The target is a siderophore-interacting protein C-terminal domain-containing protein from Propionibacteriales.

Target sequence: MLVAGSFDELPVIEAVLLLLPKTAYGQVLVETPEHLELPALELPPRMTIARLARGLDDEPGSLVATAVQAWLEEWTPAEPDPARTVTAWVGGVACDPYHFAGATIRSL

Starting minibinder sequence: MKKPLYFVHVRYLDEDGEEWENSVPYKGELSEIERELSPDPKESELGGIIFDRVLSVRIRRLL

This is the structural model for those sequences.
Amino acid sequence: MLVAGSFDELPVIEAVLLLLPKTAYGQVLVETPEHLELPALELPPRMTIARLARGLDDEPGSLVATAVQAWLEEWTPAEPDPARTVTAWVGGVACDPYHFAGATIRSL
Amino acid sequence: MKKPLYFVHVRYLDEDGEEWENSVPYKGELSEIERELSPDPKESELGGIIFDRVLSVRIRRLL
């Protein structure tokens, strides 16, 4: 399970996290402006969160989009596999075309 | 000087001996990741994970 977006999408990210089962396994990715810290989020116990802080030379959306691609490459089976369901909730800045037949990619 | 973005894939055991696997993006220097994966788990924290016992690590540069 992946939930990824920008700081502006944090309320939607929180809403998605509240709907997840306690057995949800994976990662939350939030890209922020350099000086913004994330508030405490309630996560399923097997999910972790990573803050991707933009520096001066980072285009908005570039860090989270790159990380989403890498995560999907690592976790998605080459073909759809009912024993390994992969779902990603991806924000607007990170939803460039991801060509992963083995994953369900949804917009935040 | 743009800091690199790495993708760190870690397999580890928790305090109950259960195996976990996670992929954590990290923006910073490679040496900082190596320190976070040190054998002192109380000082190591990467992406909010405390690594009690690391089984394997793969690191890939993304940017």

All structures here were computed rather than measured, and every statement about binding is a prediction drawn from a modelled interface.

## Mutant 1: G47F, L62V

In the starting design, the first reference, loop residue Gly47 grazed target Thr48 and Ile49, while strand residue Leu62 rested on the target helix at Thr66 and Ala70. With G47F and L62V, predicted binding was reduced, and neither was kept. The mutant could not be placed reliably. Phenylalanine may have crowded the loop, or valine fallen short of the helix.

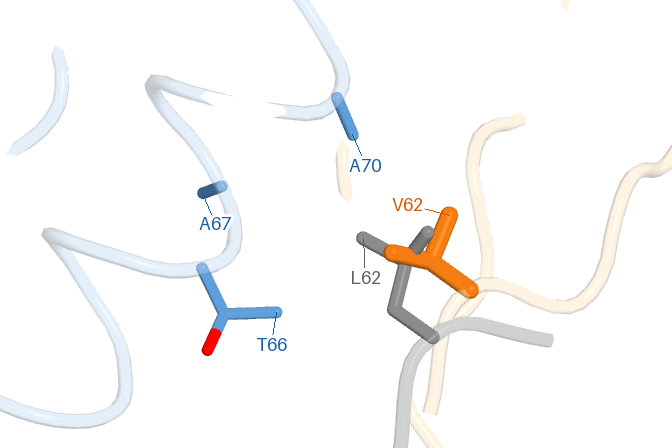
L62V near target Thr66, Ala67 and Ala70, with the old side chain gray, the new one orange and target residues blue. Dashes in these pictures mark polar contacts in a single prediction; the discussion ignores those that don't recur across predictions.

## Mutant 2: S23Y, R58Y

Binder Ser23 hydrogen-bonded to target Trp75, and binder Arg58 formed a salt bridge with target Glu74. Replacing both with tyrosine gave a poorer predicted binder, which was dropped. Its pose was uncertain, but a ring may be too large for position 23, and tyrosine lacks arginine's charge.

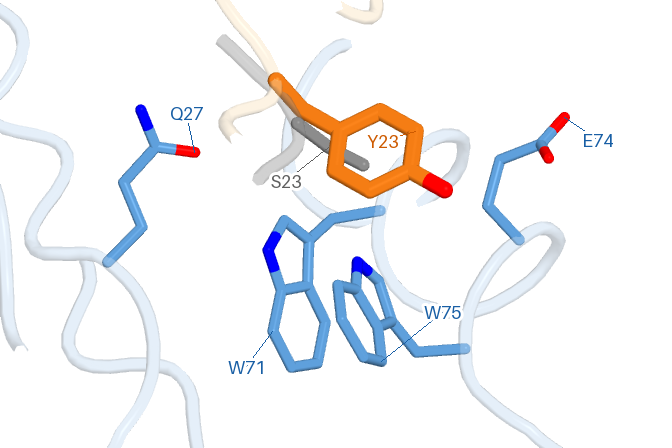
S23Y near target Gln27, Trp71, Glu74 and Trp75.

## Mutant 3: L63R

The binder's last residue, Leu63, lay against target Thr66. L63R came out ahead in the prediction and became the reference. The arginine reached target Asp58, and this salt bridge was probably worth more than an exposed nonpolar contact.

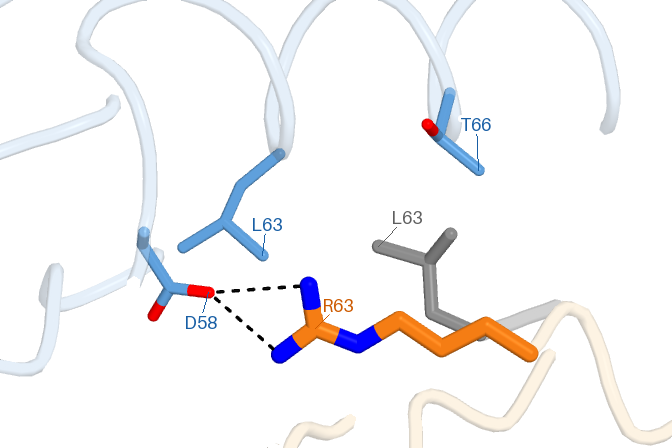
L63R near target Asp58, Leu63 and Thr66.

## Mutant 4: K2E, P25K, G48Q, R60Q

Binder Lys2 touched target Asp57, and Pro25 sat on target Leu29, Leu52 and Ala67. Binder Gly48 skimmed target Ile49, while Arg60 paired with target Glu73. Predicted binding was sharply reduced, and the reference stood. No dependable pose emerged. Plausible costs included a charge on the hydrophobic patch, an acid beside Asp57 and a lost salt bridge.

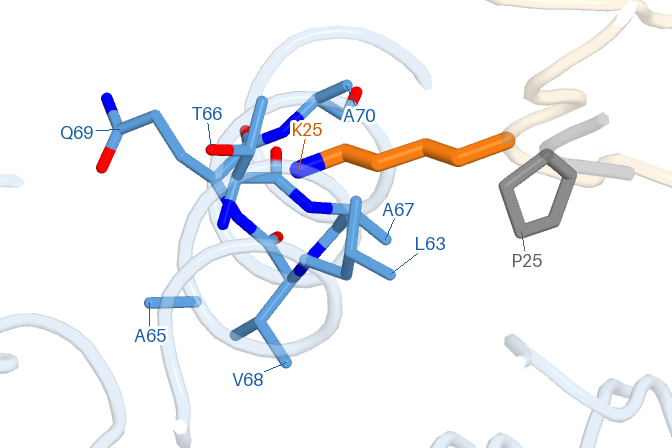
P25K laid onto the earlier design's pose, near target Leu63, Thr66, Ala67 and Ala70.

## Mutant 5: H9Q, N22I, P25I, R58N

Binder His9 and Arg58 held target Glu74, by a hydrogen bond and a salt bridge respectively. Binder Asn22 brushed target Gly26, Thr48 and Trp75, and Pro25 covered the hydrophobic patch. The mutant came out far behind in the prediction and was discarded. Its placement was unreliable. Weakening the hold on Glu74 may have hurt, and isoleucine, although nonpolar, may not fit where proline did.

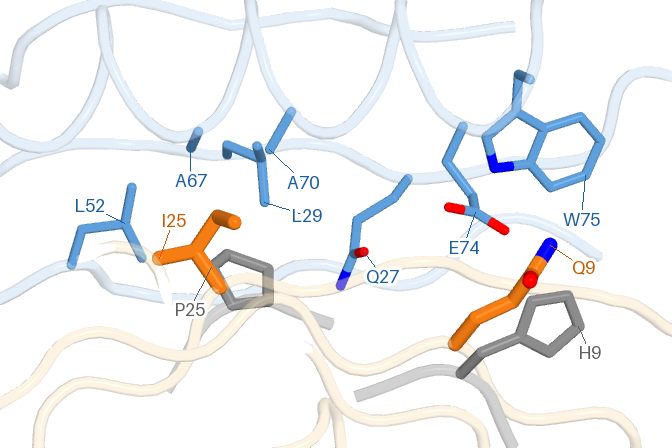
P25I and H9Q near target Leu29, Leu52, Ala67, Glu74 and Trp75.

## Mutant 6: E18F, P25D

Binder Glu18 formed a salt bridge with target Arg46, and Pro25 lay on target Leu29, Leu52 and Ala67. This pair of substitutions made a much poorer predicted binder and was not retained. No convincing complex was modelled. Burying aspartate against leucines would probably be costly, though E18F may have contributed.

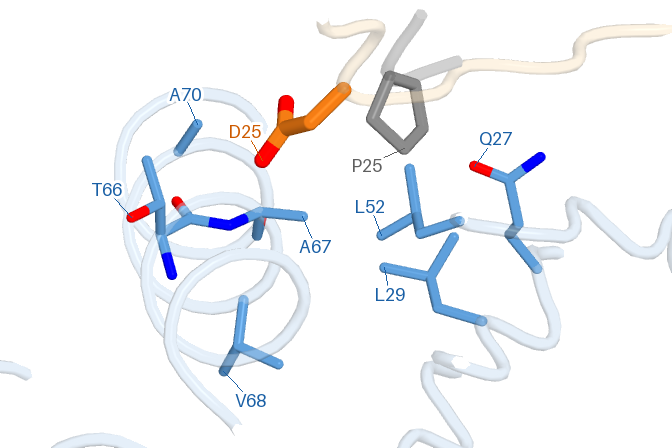
P25D laid onto the earlier design's pose, near target Leu29, Leu52 and Ala67.

## Mutant 7: W20R

Binder Trp20, on a strand, leaned against target Tyr25 and Arg46. W20R left predicted binding essentially unchanged, so the reference stayed. The arginine sat near the like-charged Arg46, while binder Glu18 lost its bridge to that residue and Glu21 its contact with target Trp75. These contacts were apparently dispensable.

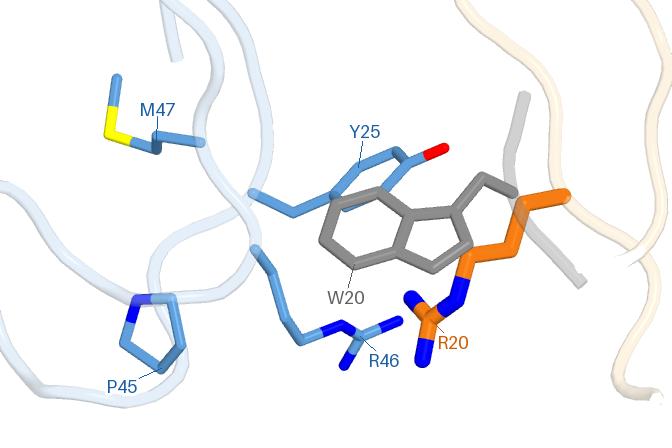
W20R near target Tyr25, Pro45, Arg46 and Met47.

## Mutant 8: S23A, R60H

In the reference, binder Ser23 hydrogen-bonded to target Glu74 and Trp75, and Arg60 bridged to target Glu73. The mutant came out behind in the prediction and was set aside. Ala23 still touched Trp75 but had no hydroxyl to offer, His60 made no lasting contact, and binder Glu18 lost its bridge to target Arg46. The missing polar bonds at positions 23 and 60 were the likely cause.

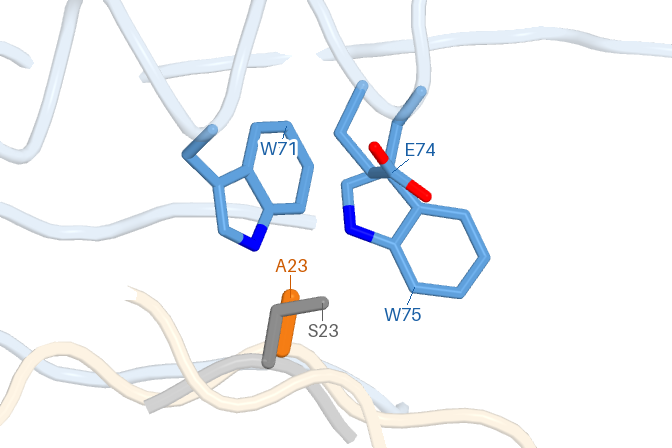
S23A near target Trp71, Glu74 and Trp75.

## Mutant 9: W20R, G47N

Binder Trp20 contacted target Tyr25 and Arg46, whereas Gly47 only brushed target Gln27, Ile49 and Ala50. Predicted binding was improved, and both substitutions entered the reference. Asn47 settled against target Ala50 and hydrogen-bonded to the backbone of target Arg51. Arg20 again neighboured Arg46, at the expense of the Glu18 bridge. Since W20R alone had been neutral, the gain probably came from asparagine engaging the target strand.

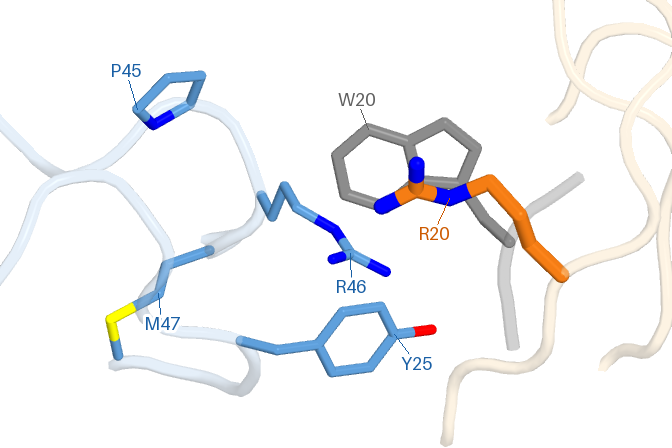
W20R near target Tyr25, Pro45, Arg46 and Met47.

## Mutant 10: L5H, F7Y, V24L, R60Y

Binder Leu5 met target Thr66, Phe7 covered target Ala70, Trp71 and Glu74, and Val24 grazed target Gln27. Binder Arg60 bonded to target Glu73 and the Ala70 backbone. Predicted binding was greatly reduced, leaving the reference in place. The pose was unresolved, but added polarity against the helix and removal of the Glu73 bridge could both have mattered.

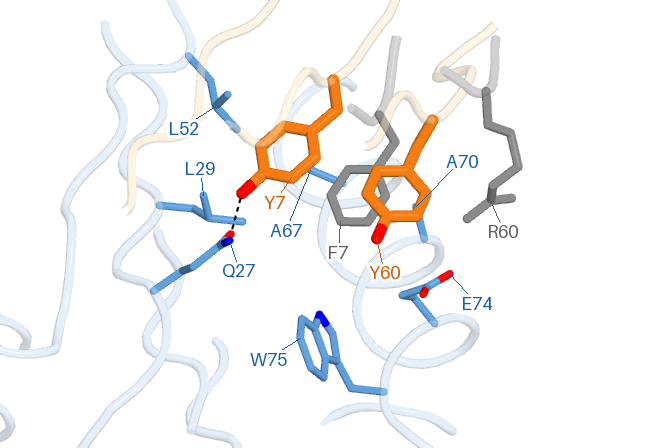
F7Y and R60Y near target Ala67, Ala70, Glu74 and Trp75.

## Mutant 11: M1H, K3L

Binder Met1 made a backbone hydrogen bond with target Asp57, and Lys3 had no consistent partner. The mutant came out level in the prediction and was not adopted. His1 only grazed Asp57 and Leu3 stayed clear of the target, suggesting that these loop positions contributed little.

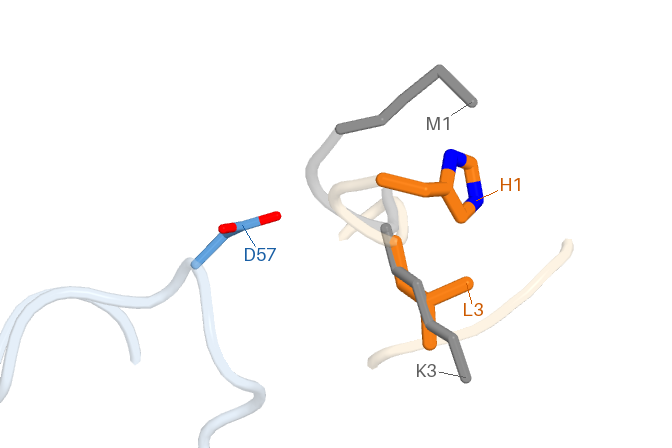
M1H and K3L, with target Asp57.

## Mutant 12: N47Y, R58L

Binder Asn47 engaged target Ala50 and the Arg51 backbone, and Arg58 paired with target Glu74. The result was a far poorer predicted binder, which was rejected. It had no trustworthy pose. Both substitutions replaced a polar bonding partner, and tyrosine, like phenylalanine earlier, may have been too bulky at position 47.

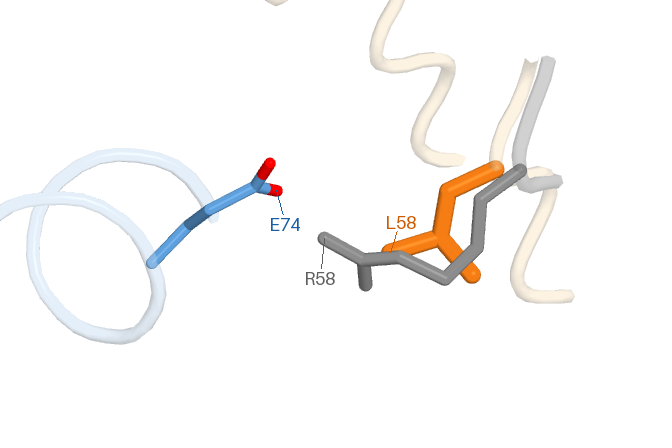
R58L laid onto the earlier design's pose, near target Glu74.

## Mutant 13: R20E, E21D, K27R, I49V

Binder Arg20 lay near target Arg46, and Glu21 touched target Trp75 while its backbone bonded to target Tyr25. Binder Lys27 engaged target Asp58, Leu63 and the Ala53 backbone, and Ile49 rested on target Thr48. Predicted binding was reduced, and none was carried forward. Glu20 merely skimmed Tyr25, without pairing with Arg46, and the other substituted residues kept their contacts. Binder His9 and Arg63 even gained hydrogen bonds to target Glu74 and Ser62, respectively, so the contacts did not explain the decline.

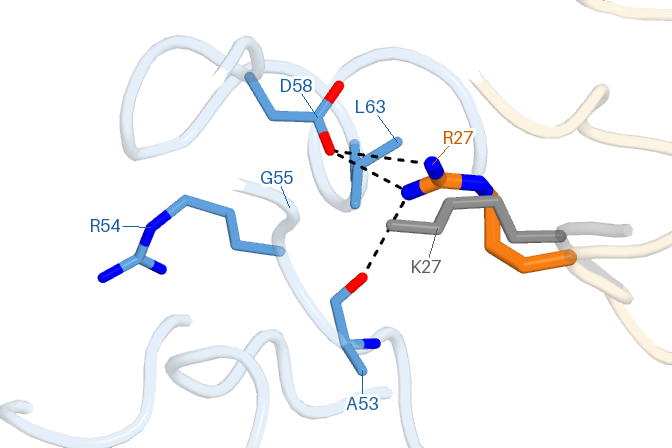
K27R near target Ala53, Asp58 and Leu63.

## Mutant 14: M1H, K2R, F7L, I49V

Binder Met1 and Lys2 contacted target Asp57, Phe7 lay over target Ala70, Trp71 and Glu74, and Ile49 met target Thr48. The mutant was a better predicted binder and became the reference. Arg2 and Val49 kept the old contacts, His1 lost its partner, and Leu7 no longer reached Trp71. Binder Arg20 now rested against target Arg46, while Arg60 lost its bond to the target Ala70 backbone. Leucine may have suited the helix better, but no single substitution could be credited.

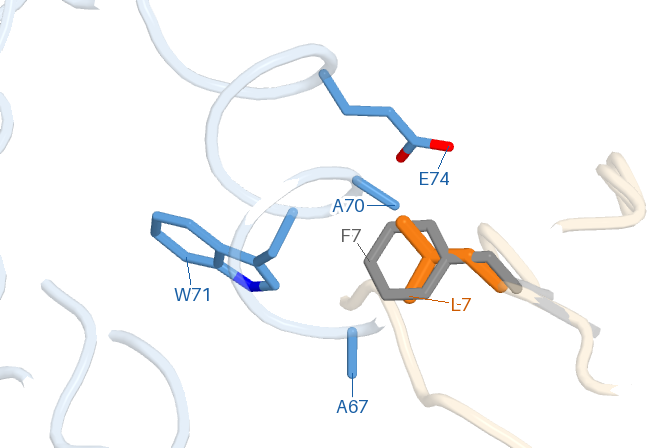
F7L near target Ala67, Ala70, Trp71 and Glu74.

## Mutant 15: L30E, K42S

Neither Leu30, in a binder helix, nor Lys42, in a binder loop, touched the target consistently. With L30E and K42S, predicted binding was improved, and both were kept. The new residues also stayed off the interface, so any benefit was presumably indirect, perhaps through the binder's fold or charge.

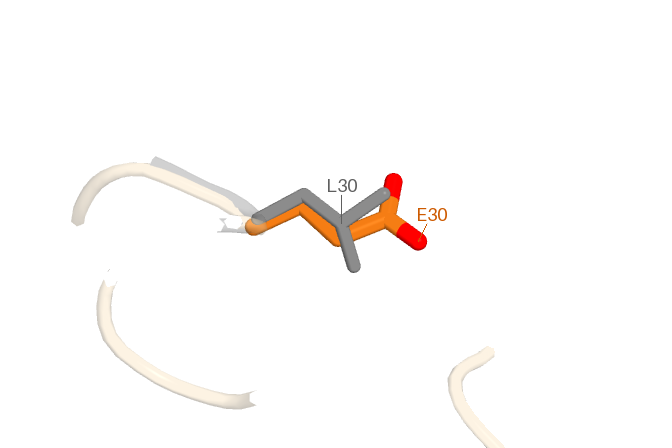
L30E, with no target residue close enough to be drawn.

## Mutant 16: R20Y, P25Y

Binder Arg20 lay against target Arg46, and Pro25 against target Leu29, Leu52 and Ala67. The double tyrosine mutant came out far behind in the prediction, and the reference held. Its pose could not be established. Because position 20 had accommodated tryptophan, crowding at position 25 seemed the likelier cause.

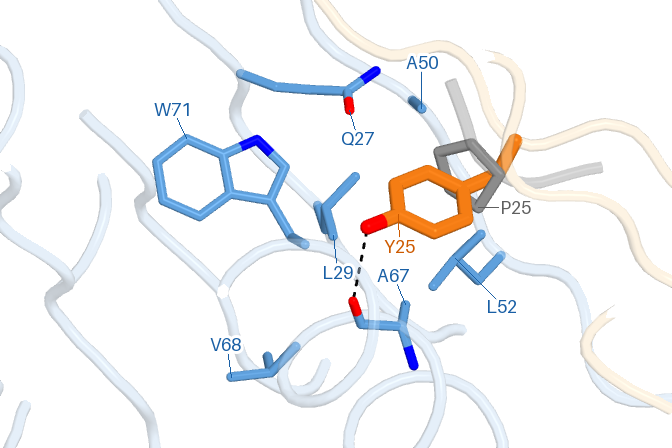
P25Y near target Leu29, Ala50, Leu52 and Ala67.

## What the predictions favored

Mutant 15 was the best design, a far better predicted binder than the start, with a confidently modelled interface. It carried M1H, K2R, F7L, W20R, L30E, K42S, G47N, I49V and L63R.

Final sequence: HRKPLYLVHVRYLDEDGEERENSVPYKGEESEIERELSPDPSESELNGVIFDRVLSVRIRRLR

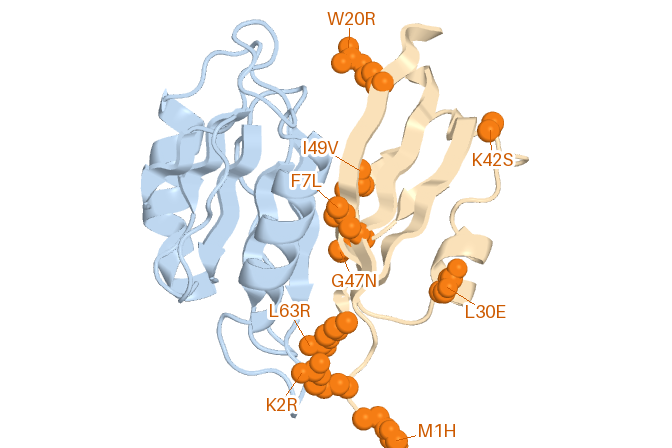
The final complex, with the target pale blue, the binder pale orange and side chains that differ from the start as orange spheres.

The predictions favored a compact proline at binder position 25, against target Leu29, Leu52 and Ala67, and leucines at 5, 7 and 62 along target Thr66 and Ala70. Around these nonpolar contacts they favored positive charges: binder Arg58 for target Glu74, Arg60 for Glu73, and Lys27 and Arg63 for Asp58. Small hydrogen-bonding side chains suited binder positions 23 and 47, with serine meeting target Trp75 and asparagine the Arg51 backbone. Position 20 accepted either tryptophan or arginine.

The predictions argued against charged or larger residues at binder position 25, aromatic rings at 23 or 47, and removing the arginines at 58 or 60. Each of those changes came with other substitutions, however, so its individual cost remained an inference.